Researcher: The target is a maltose acetyltransferase domain-containing protein, possibly just one domain of it, and the binder is an antibody Fv.

Target sequence: MKEIEKMKAGLEYSYDDEVISMFKLKAIKNSTRFNAIDDSDFEKQYEVLCEILGSVGTNVMMCKRFSFDNGKNIFIGNNFTGNYNLTILDIKEVYIGDNVMIGPNTLIQQLIIH

Starting binder: VH: EVKLHQSGAELVNPGASVKISCKAPGYDDYDYEFEWVKQRPGHGLEWIGEIDALIGTKNYNEKFKDKATFTADTSSNTAYMQLSSLTSDDSAVYYCAKERMKYWGQGTTVTVSS VL: DIELTQSPSSMYASLGERVTITCKASQDVGNNFNWFQQKPGKSPKTLIYHTSLLKDGVPSRFSGSGSGQDYSLIISSLEFEDMGIYYCLQYSKHPWTFGGGTKLELK

With residues numbered sequentially along each chain, where is the site?

Modeller: It spans the target's helical residues, including M22, F23, K26, K29 and E47 to E51, and its loops around L53 to G57, K72 and I91. All structures and outcomes here are computed, not measured, and come from comparing how predicted interfaces score. Each mutant is built on and judged against the best design so far, the reference.

Researcher: Heavy-chain D52, in CDR-H2, forms a salt bridge with the target's K26. What does D52E do?

Modeller: Predicted binding is essentially unchanged, so the reference stays. Glutamate keeps the bridge, which suggests there is room for a longer acid.

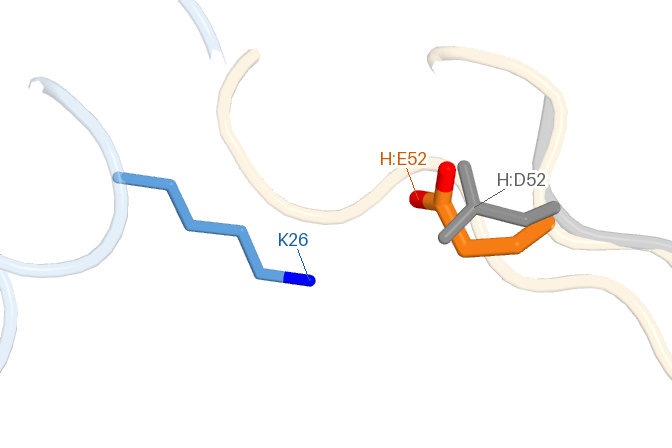
Heavy-chain D52E beside target K26, with the old binder laid onto the new pose; in close-ups the old side chain is gray, the new one orange and the target's residues blue. Only one of the repeated predictions is pictured each time, with dashes for its possible hydrogen bonds; the text follows the consensus of the predictions, so the two can differ.

Researcher: In CDR-H3, heavy-chain R100 hydrogen-bonds to the backbone of target C50 and L53 and rests against the like-charged K72. What about R100Y?

Modeller: That mutant is inferior by the score, and its placement is too uncertain to read contacts from. Arginine can donate hydrogen bonds to several carbonyls at once, which tyrosine probably cannot replace.

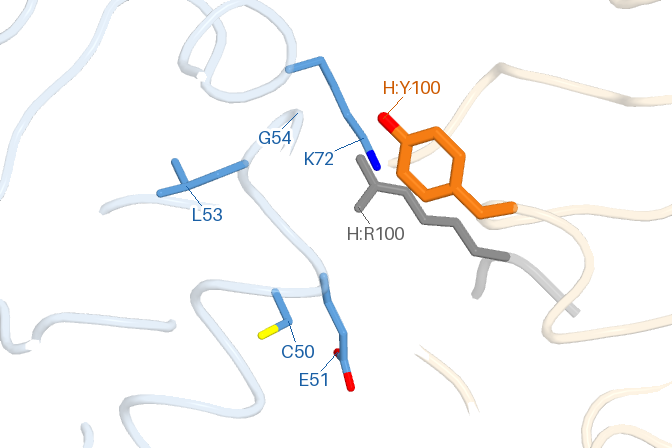
Heavy-chain R100Y with target C50, E51, L53, G54 and K72.

Researcher: Heavy-chain Y30, in CDR-H1, lies against target K29 and R33. How does Y30E fare?

Modeller: Predicted binding is reduced, and no reliable pose emerges. An acid might seem to suit two basic neighbours, but the ring's contact with their long side chains may matter more.

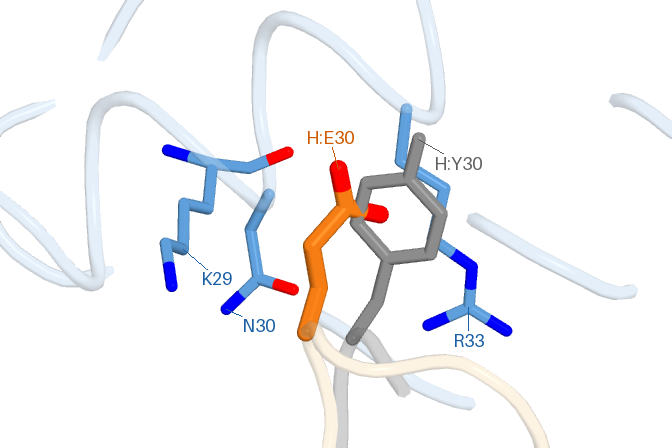
Heavy-chain Y30E with target K29, N30 and R33, the mutant laid onto the earlier design's pose.

Researcher: Take heavy-chain R100T + light-chain L53D. The arginine binds the target's backbone, and the CDR-L2 leucine touches target Y46.

Modeller: The pair is inferior by the score, with no dependable binding position. Threonine is probably too short for arginine's partners, and aspartate puts charge on a hydrophobic contact, but the two effects cannot be separated.

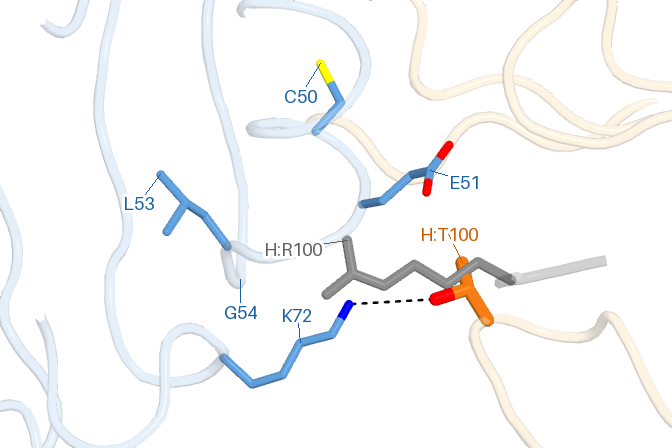
Heavy-chain R100T with target C50, E51, L53, G54 and K72.

Researcher: And heavy-chain Y30W + R100K, replacing the ring against target K29 and R33 and that same backbone-binding arginine?

Modeller: Although one stays aromatic and the other positive, predicted binding is reduced and the pose is uncertain. Lysine lacks arginine's spread of donors, and tryptophan may be too bulky. Either could be responsible.

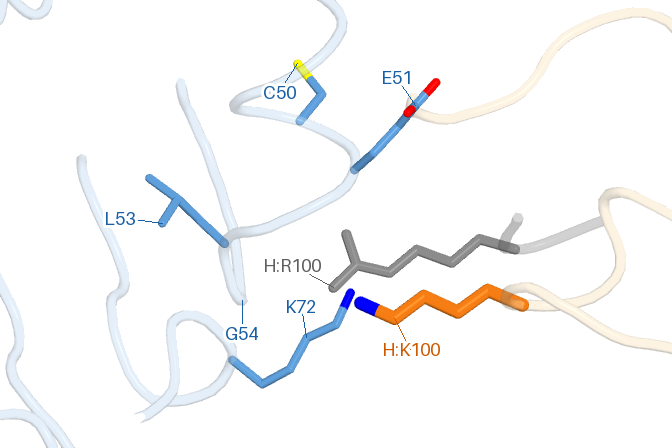
Heavy-chain R100K with target C50, E51, L53, G54 and K72.

Researcher: Light-chain H50, in CDR-L2, sits against the target's C50. What happens with H50L?

Modeller: It is inferior by the score, and the antibody has no trustworthy placement. The position may want a flat ring or a polar group, and leucine offers neither.

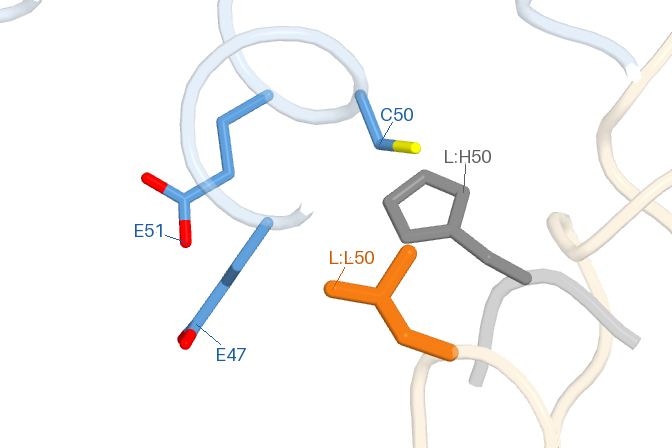
Light-chain H50L with target E47, C50 and E51.

Researcher: Back at the salt bridge between heavy-chain D52 and target K26, what does D52N do?

Modeller: It reduces predicted binding and leaves the pose in doubt. Asparagine has nearly the same shape but no charge. Since glutamate is tolerated, charge appears to count for more than length here.

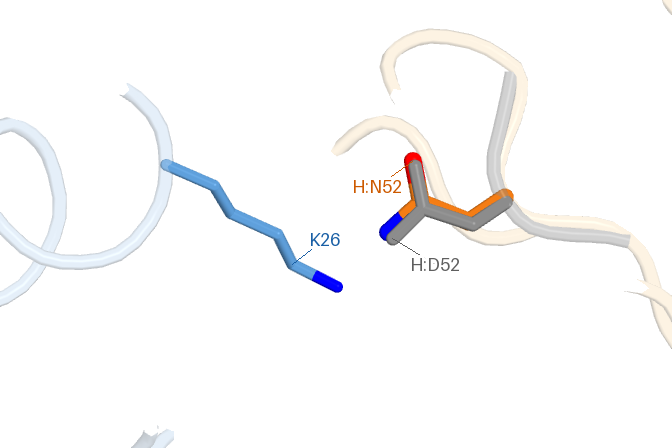
Heavy-chain D52N with target K26, the mutant laid onto the earlier design's pose.

Researcher: Heavy-chain E99, in CDR-H3, lies close to another acid, target E51. What about E99M?

Modeller: Predicted binding is improved, and this mutant becomes the reference. Methionine nestles against E51, likely replacing repulsion with a neutral contact. Heavy-chain Y30 also gains a backbone hydrogen bond to target N30.

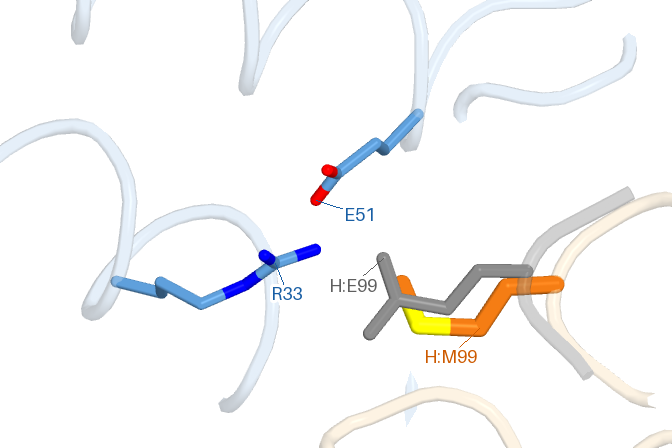
Heavy-chain E99M with target R33 and E51.

Researcher: Light-chain H50 now touches target C50 and V56 and hydrogen-bonds to the V56 backbone. How does H50Y compare?

Modeller: Predicted binding is about the same, so histidine stays. Tyrosine bonds to the C50 backbone instead and contacts C50 and E51, apparently an even trade.

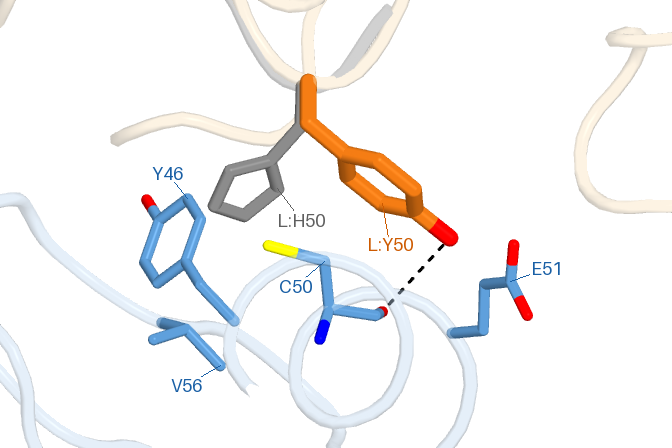
Light-chain H50Y with target Y46, C50, E51 and V56.

Researcher: Heavy-chain T57, in CDR-H2, only grazes target K8. What comes of T57V?

Modeller: It leaves predicted binding virtually unchanged and is not kept. The similarly sized valine just brushes K8 too, so the hydroxyl seems to contribute little.

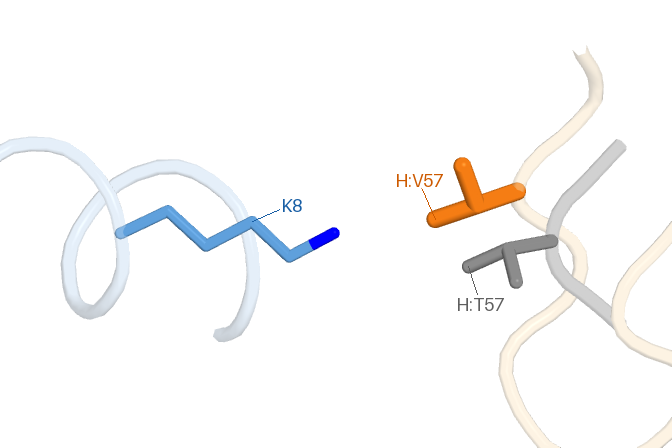
Heavy-chain T57V with target K8.

Researcher: In the same loop, consider heavy-chain A53P + I55Y. The alanine has no consistent contact, and the isoleucine leans on target F23.

Modeller: Predicted binding is greatly improved, making this the new reference. Y55 lies against target K8 and F23, hydrogen-bonds to N73 and the I91 backbone, and makes a backbone hydrogen bond with K8. P53 hardly reaches target V19 but may stiffen the loop. Tyrosine's ring and hydroxyl look well suited to this mixed surface, though this mutant alone cannot divide the credit.

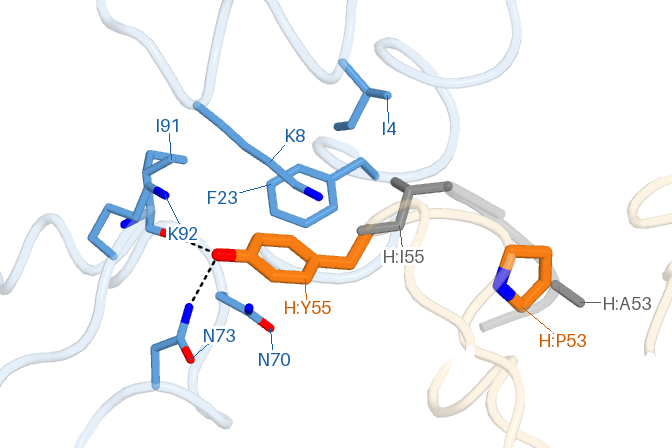
Heavy-chain A53P + I55Y with target residues including K8, F23, N73 and I91, the old binder laid onto the new pose.

Researcher: What does light-chain H50Y do on this reference, where histidine still contacts target C50 and V56 and bonds to the V56 backbone?

Modeller: Here it is far inferior by the score. Tyrosine keeps only the C50 contact, with no replacement hydrogen bond, and heavy-chain Y55 loses its backbone bond to target K8. Perhaps this pose accommodates the larger ring less easily. A change tolerated in one design need not be tolerated in the next.

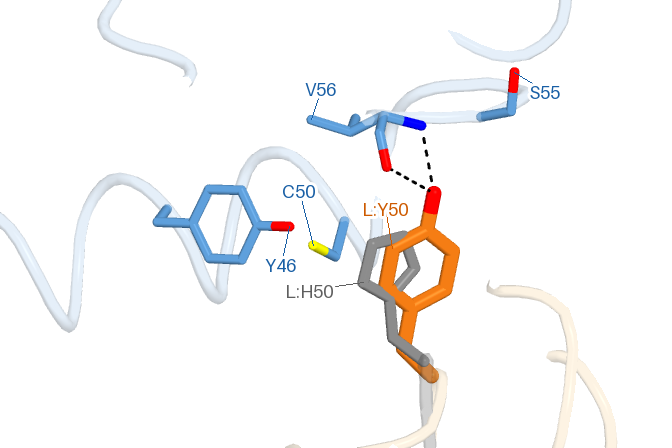
Light-chain H50Y with target Y46, C50, S55 and V56.

Researcher: And heavy-chain T57E, where threonine is at the fringe of target K8?

Modeller: Predicted binding is sharply reduced. Glutamate does form a salt bridge with K8, but heavy-chain Y55 loses its bonds to target N73 and I91, bonding to N70 instead, and heavy-chain L54 leaves target F23. The new bridge seems to draw the loop away from more valuable contacts.

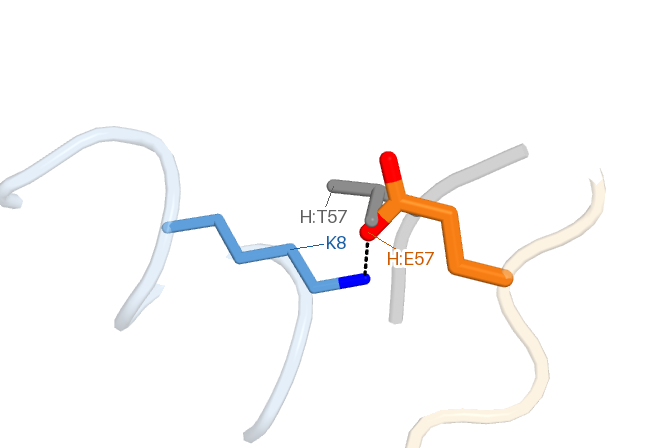
Heavy-chain T57E with target K8.

Researcher: Heavy-chain E33, in CDR-H1, rests against target K72 and forms a salt bridge with it. What about E33D?

Modeller: It is superior by the score and becomes the reference. Aspartate keeps the bridge without the additional packing. A shorter, less flexible acid may hold the lysine at lower cost, but the contacts do not show why it gains.

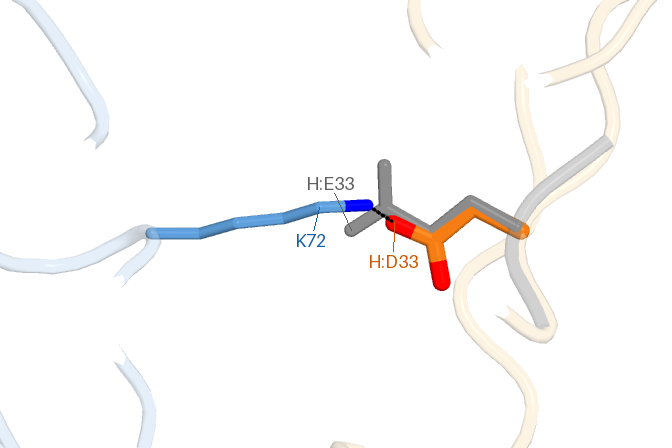
Heavy-chain E33D with target K72.

Researcher: Heavy-chain Y55 engages target K8, F23, N73 and I91. What happens with Y55I, leaving the proline in place?

Modeller: Predicted binding is strongly reduced. Isoleucine touches target I4 and K8 but makes none of tyrosine's hydrogen bonds. Heavy-chain Y30 also loses target N30, and heavy-chain D31 loses its bridge to target K72. So the tyrosine matters in its own right, probably by anchoring the pose, while the proline's share remains unknown.

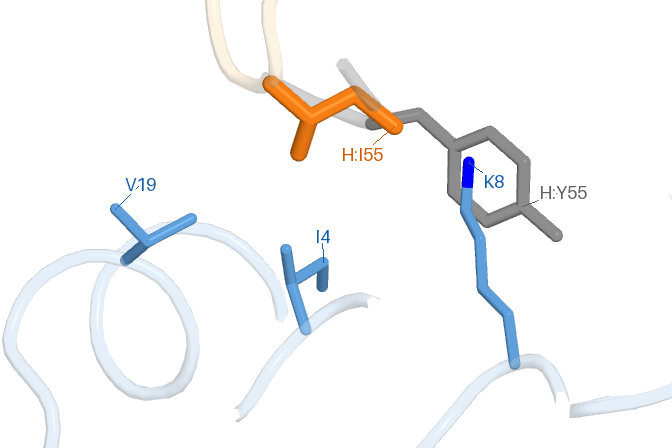
Heavy-chain Y55I with target I4, K8 and V19, the old binder laid onto the new pose.

Researcher: What about heavy-chain Y55I + light-chain H50Y, replacing that tyrosine and the histidine at target C50 and V56 together?

Modeller: The combination is far inferior by the score. Isoleucine meets target I4, V19 and F23, while the new tyrosine bonds to the C50 backbone and touches C50 and E51. These contacts apparently cannot make up for the lost hydrogen bonds, consistent with the large loss each change has shown alone since Y55 was introduced.

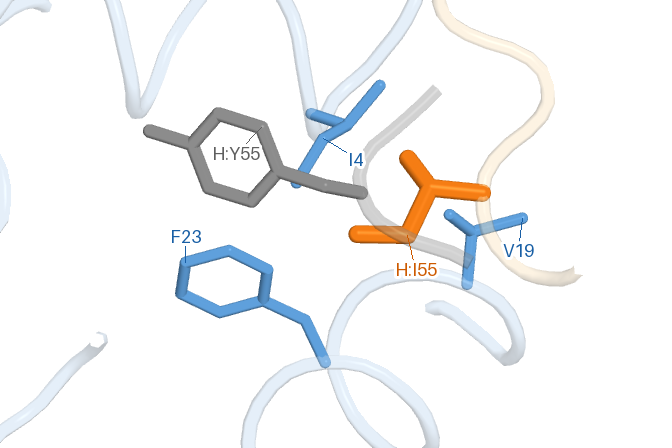
Heavy-chain Y55I with target I4, V19 and F23, the old binder laid onto the new pose.

Researcher: Consider heavy-chain Y30R + light-chain Y49F. Y30 contacts target K29, N30 and R33, and Y49, in the framework, hydrogen-bonds to target E51.

Modeller: Together they leave predicted binding much reduced. Arginine only skims target K26, possibly repelled by the basic patch. Phenylalanine lies against target E47 but has no hydroxyl for E51. Either loss, or both, could explain the result.

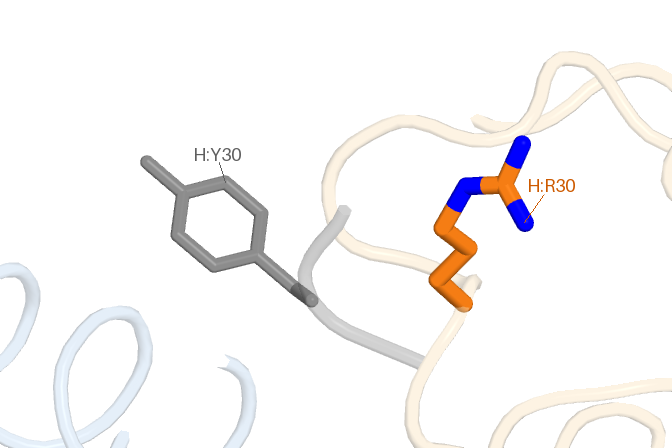
Heavy-chain Y30R, the old binder laid onto the new pose, with no target residue close enough to draw.

Researcher: Heavy-chain G56, in CDR-H2, makes glancing contact with target E5 and K8. How does G56H do?

Modeller: By the score it is far inferior. Histidine finds no lasting contact, and neighbouring Y55 loses its bonds to target N73 and I91. Glycine may permit a backbone shape that positions the tyrosine.

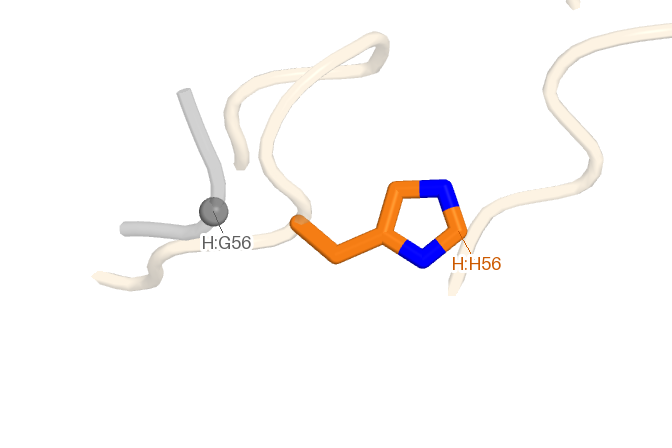
Heavy-chain G56H, the old binder laid onto the new pose, with no target residue close enough to draw.

Researcher: Which design is best overall?

Modeller: The one carrying heavy-chain E33D + A53P + I55Y + E99M, with the light chain unaltered. Its predicted binding is greatly improved over the start, and its interface is modelled with confidence.

Final design: VH: EVKLHQSGAELVNPGASVKISCKAPGYDDYDYDFEWVKQRPGHGLEWIGEIDPLYGTKNYNEKFKDKATFTADTSSNTAYMQLSSLTSDDSAVYYCAKMRMKYWGQGTTVTVSS VL: DIELTQSPSSMYASLGERVTITCKASQDVGNNFNWFQQKPGKSPKTLIYHTSLLKDGVPSRFSGSGSGQDYSLIISSLEFEDMGIYYCLQYSKHPWTFGGGTKLELK

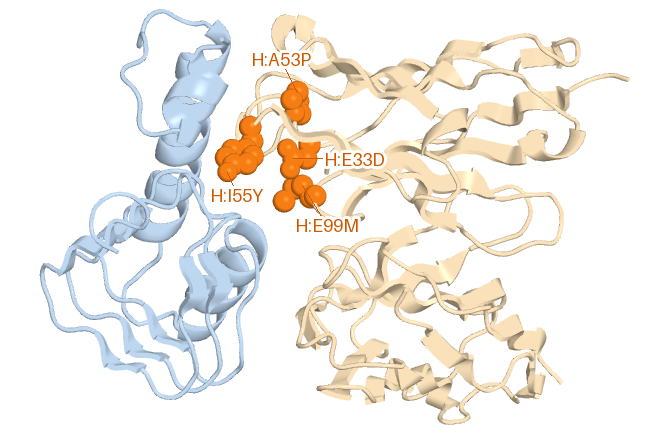
The whole final complex, with the target pale blue, the binder pale orange and the side chains that differ from the start as orange spheres.

Researcher: What does this target want from a binder?

Modeller: The predictions favor heavy-chain Y55 reaching across target F23 and K8 to N73 and I91, supported by glycine at 56 and a small neutral residue at 57. They favor heavy-chain Y30 against target K29, N30 and R33, and heavy-chain R100 bonding to the target backbone at C50, E51, L53 and G54. Light-chain H50 suits target C50 and V56, with light-chain N31 and N32 bonding to the nearby backbone.

As for charge, heavy-chain D31 and D33 pair with target K72, with aspartate preferred to glutamate at 33. Target E51 takes a salt bridge from heavy-chain K102 and a hydrogen bond from light-chain Y49, and is better served by methionine than by an acid at heavy-chain 99. An acid at heavy-chain 52 is favored in the starting design, though its bridge to target K26 is absent from the final model.

The predictions argue against charge at heavy-chain 30, replacing heavy-chain R100, and leucine or tyrosine at light-chain 50. They also disfavor changes that disturb the hydrogen bonds of heavy-chain Y55, even one that brings a new salt bridge.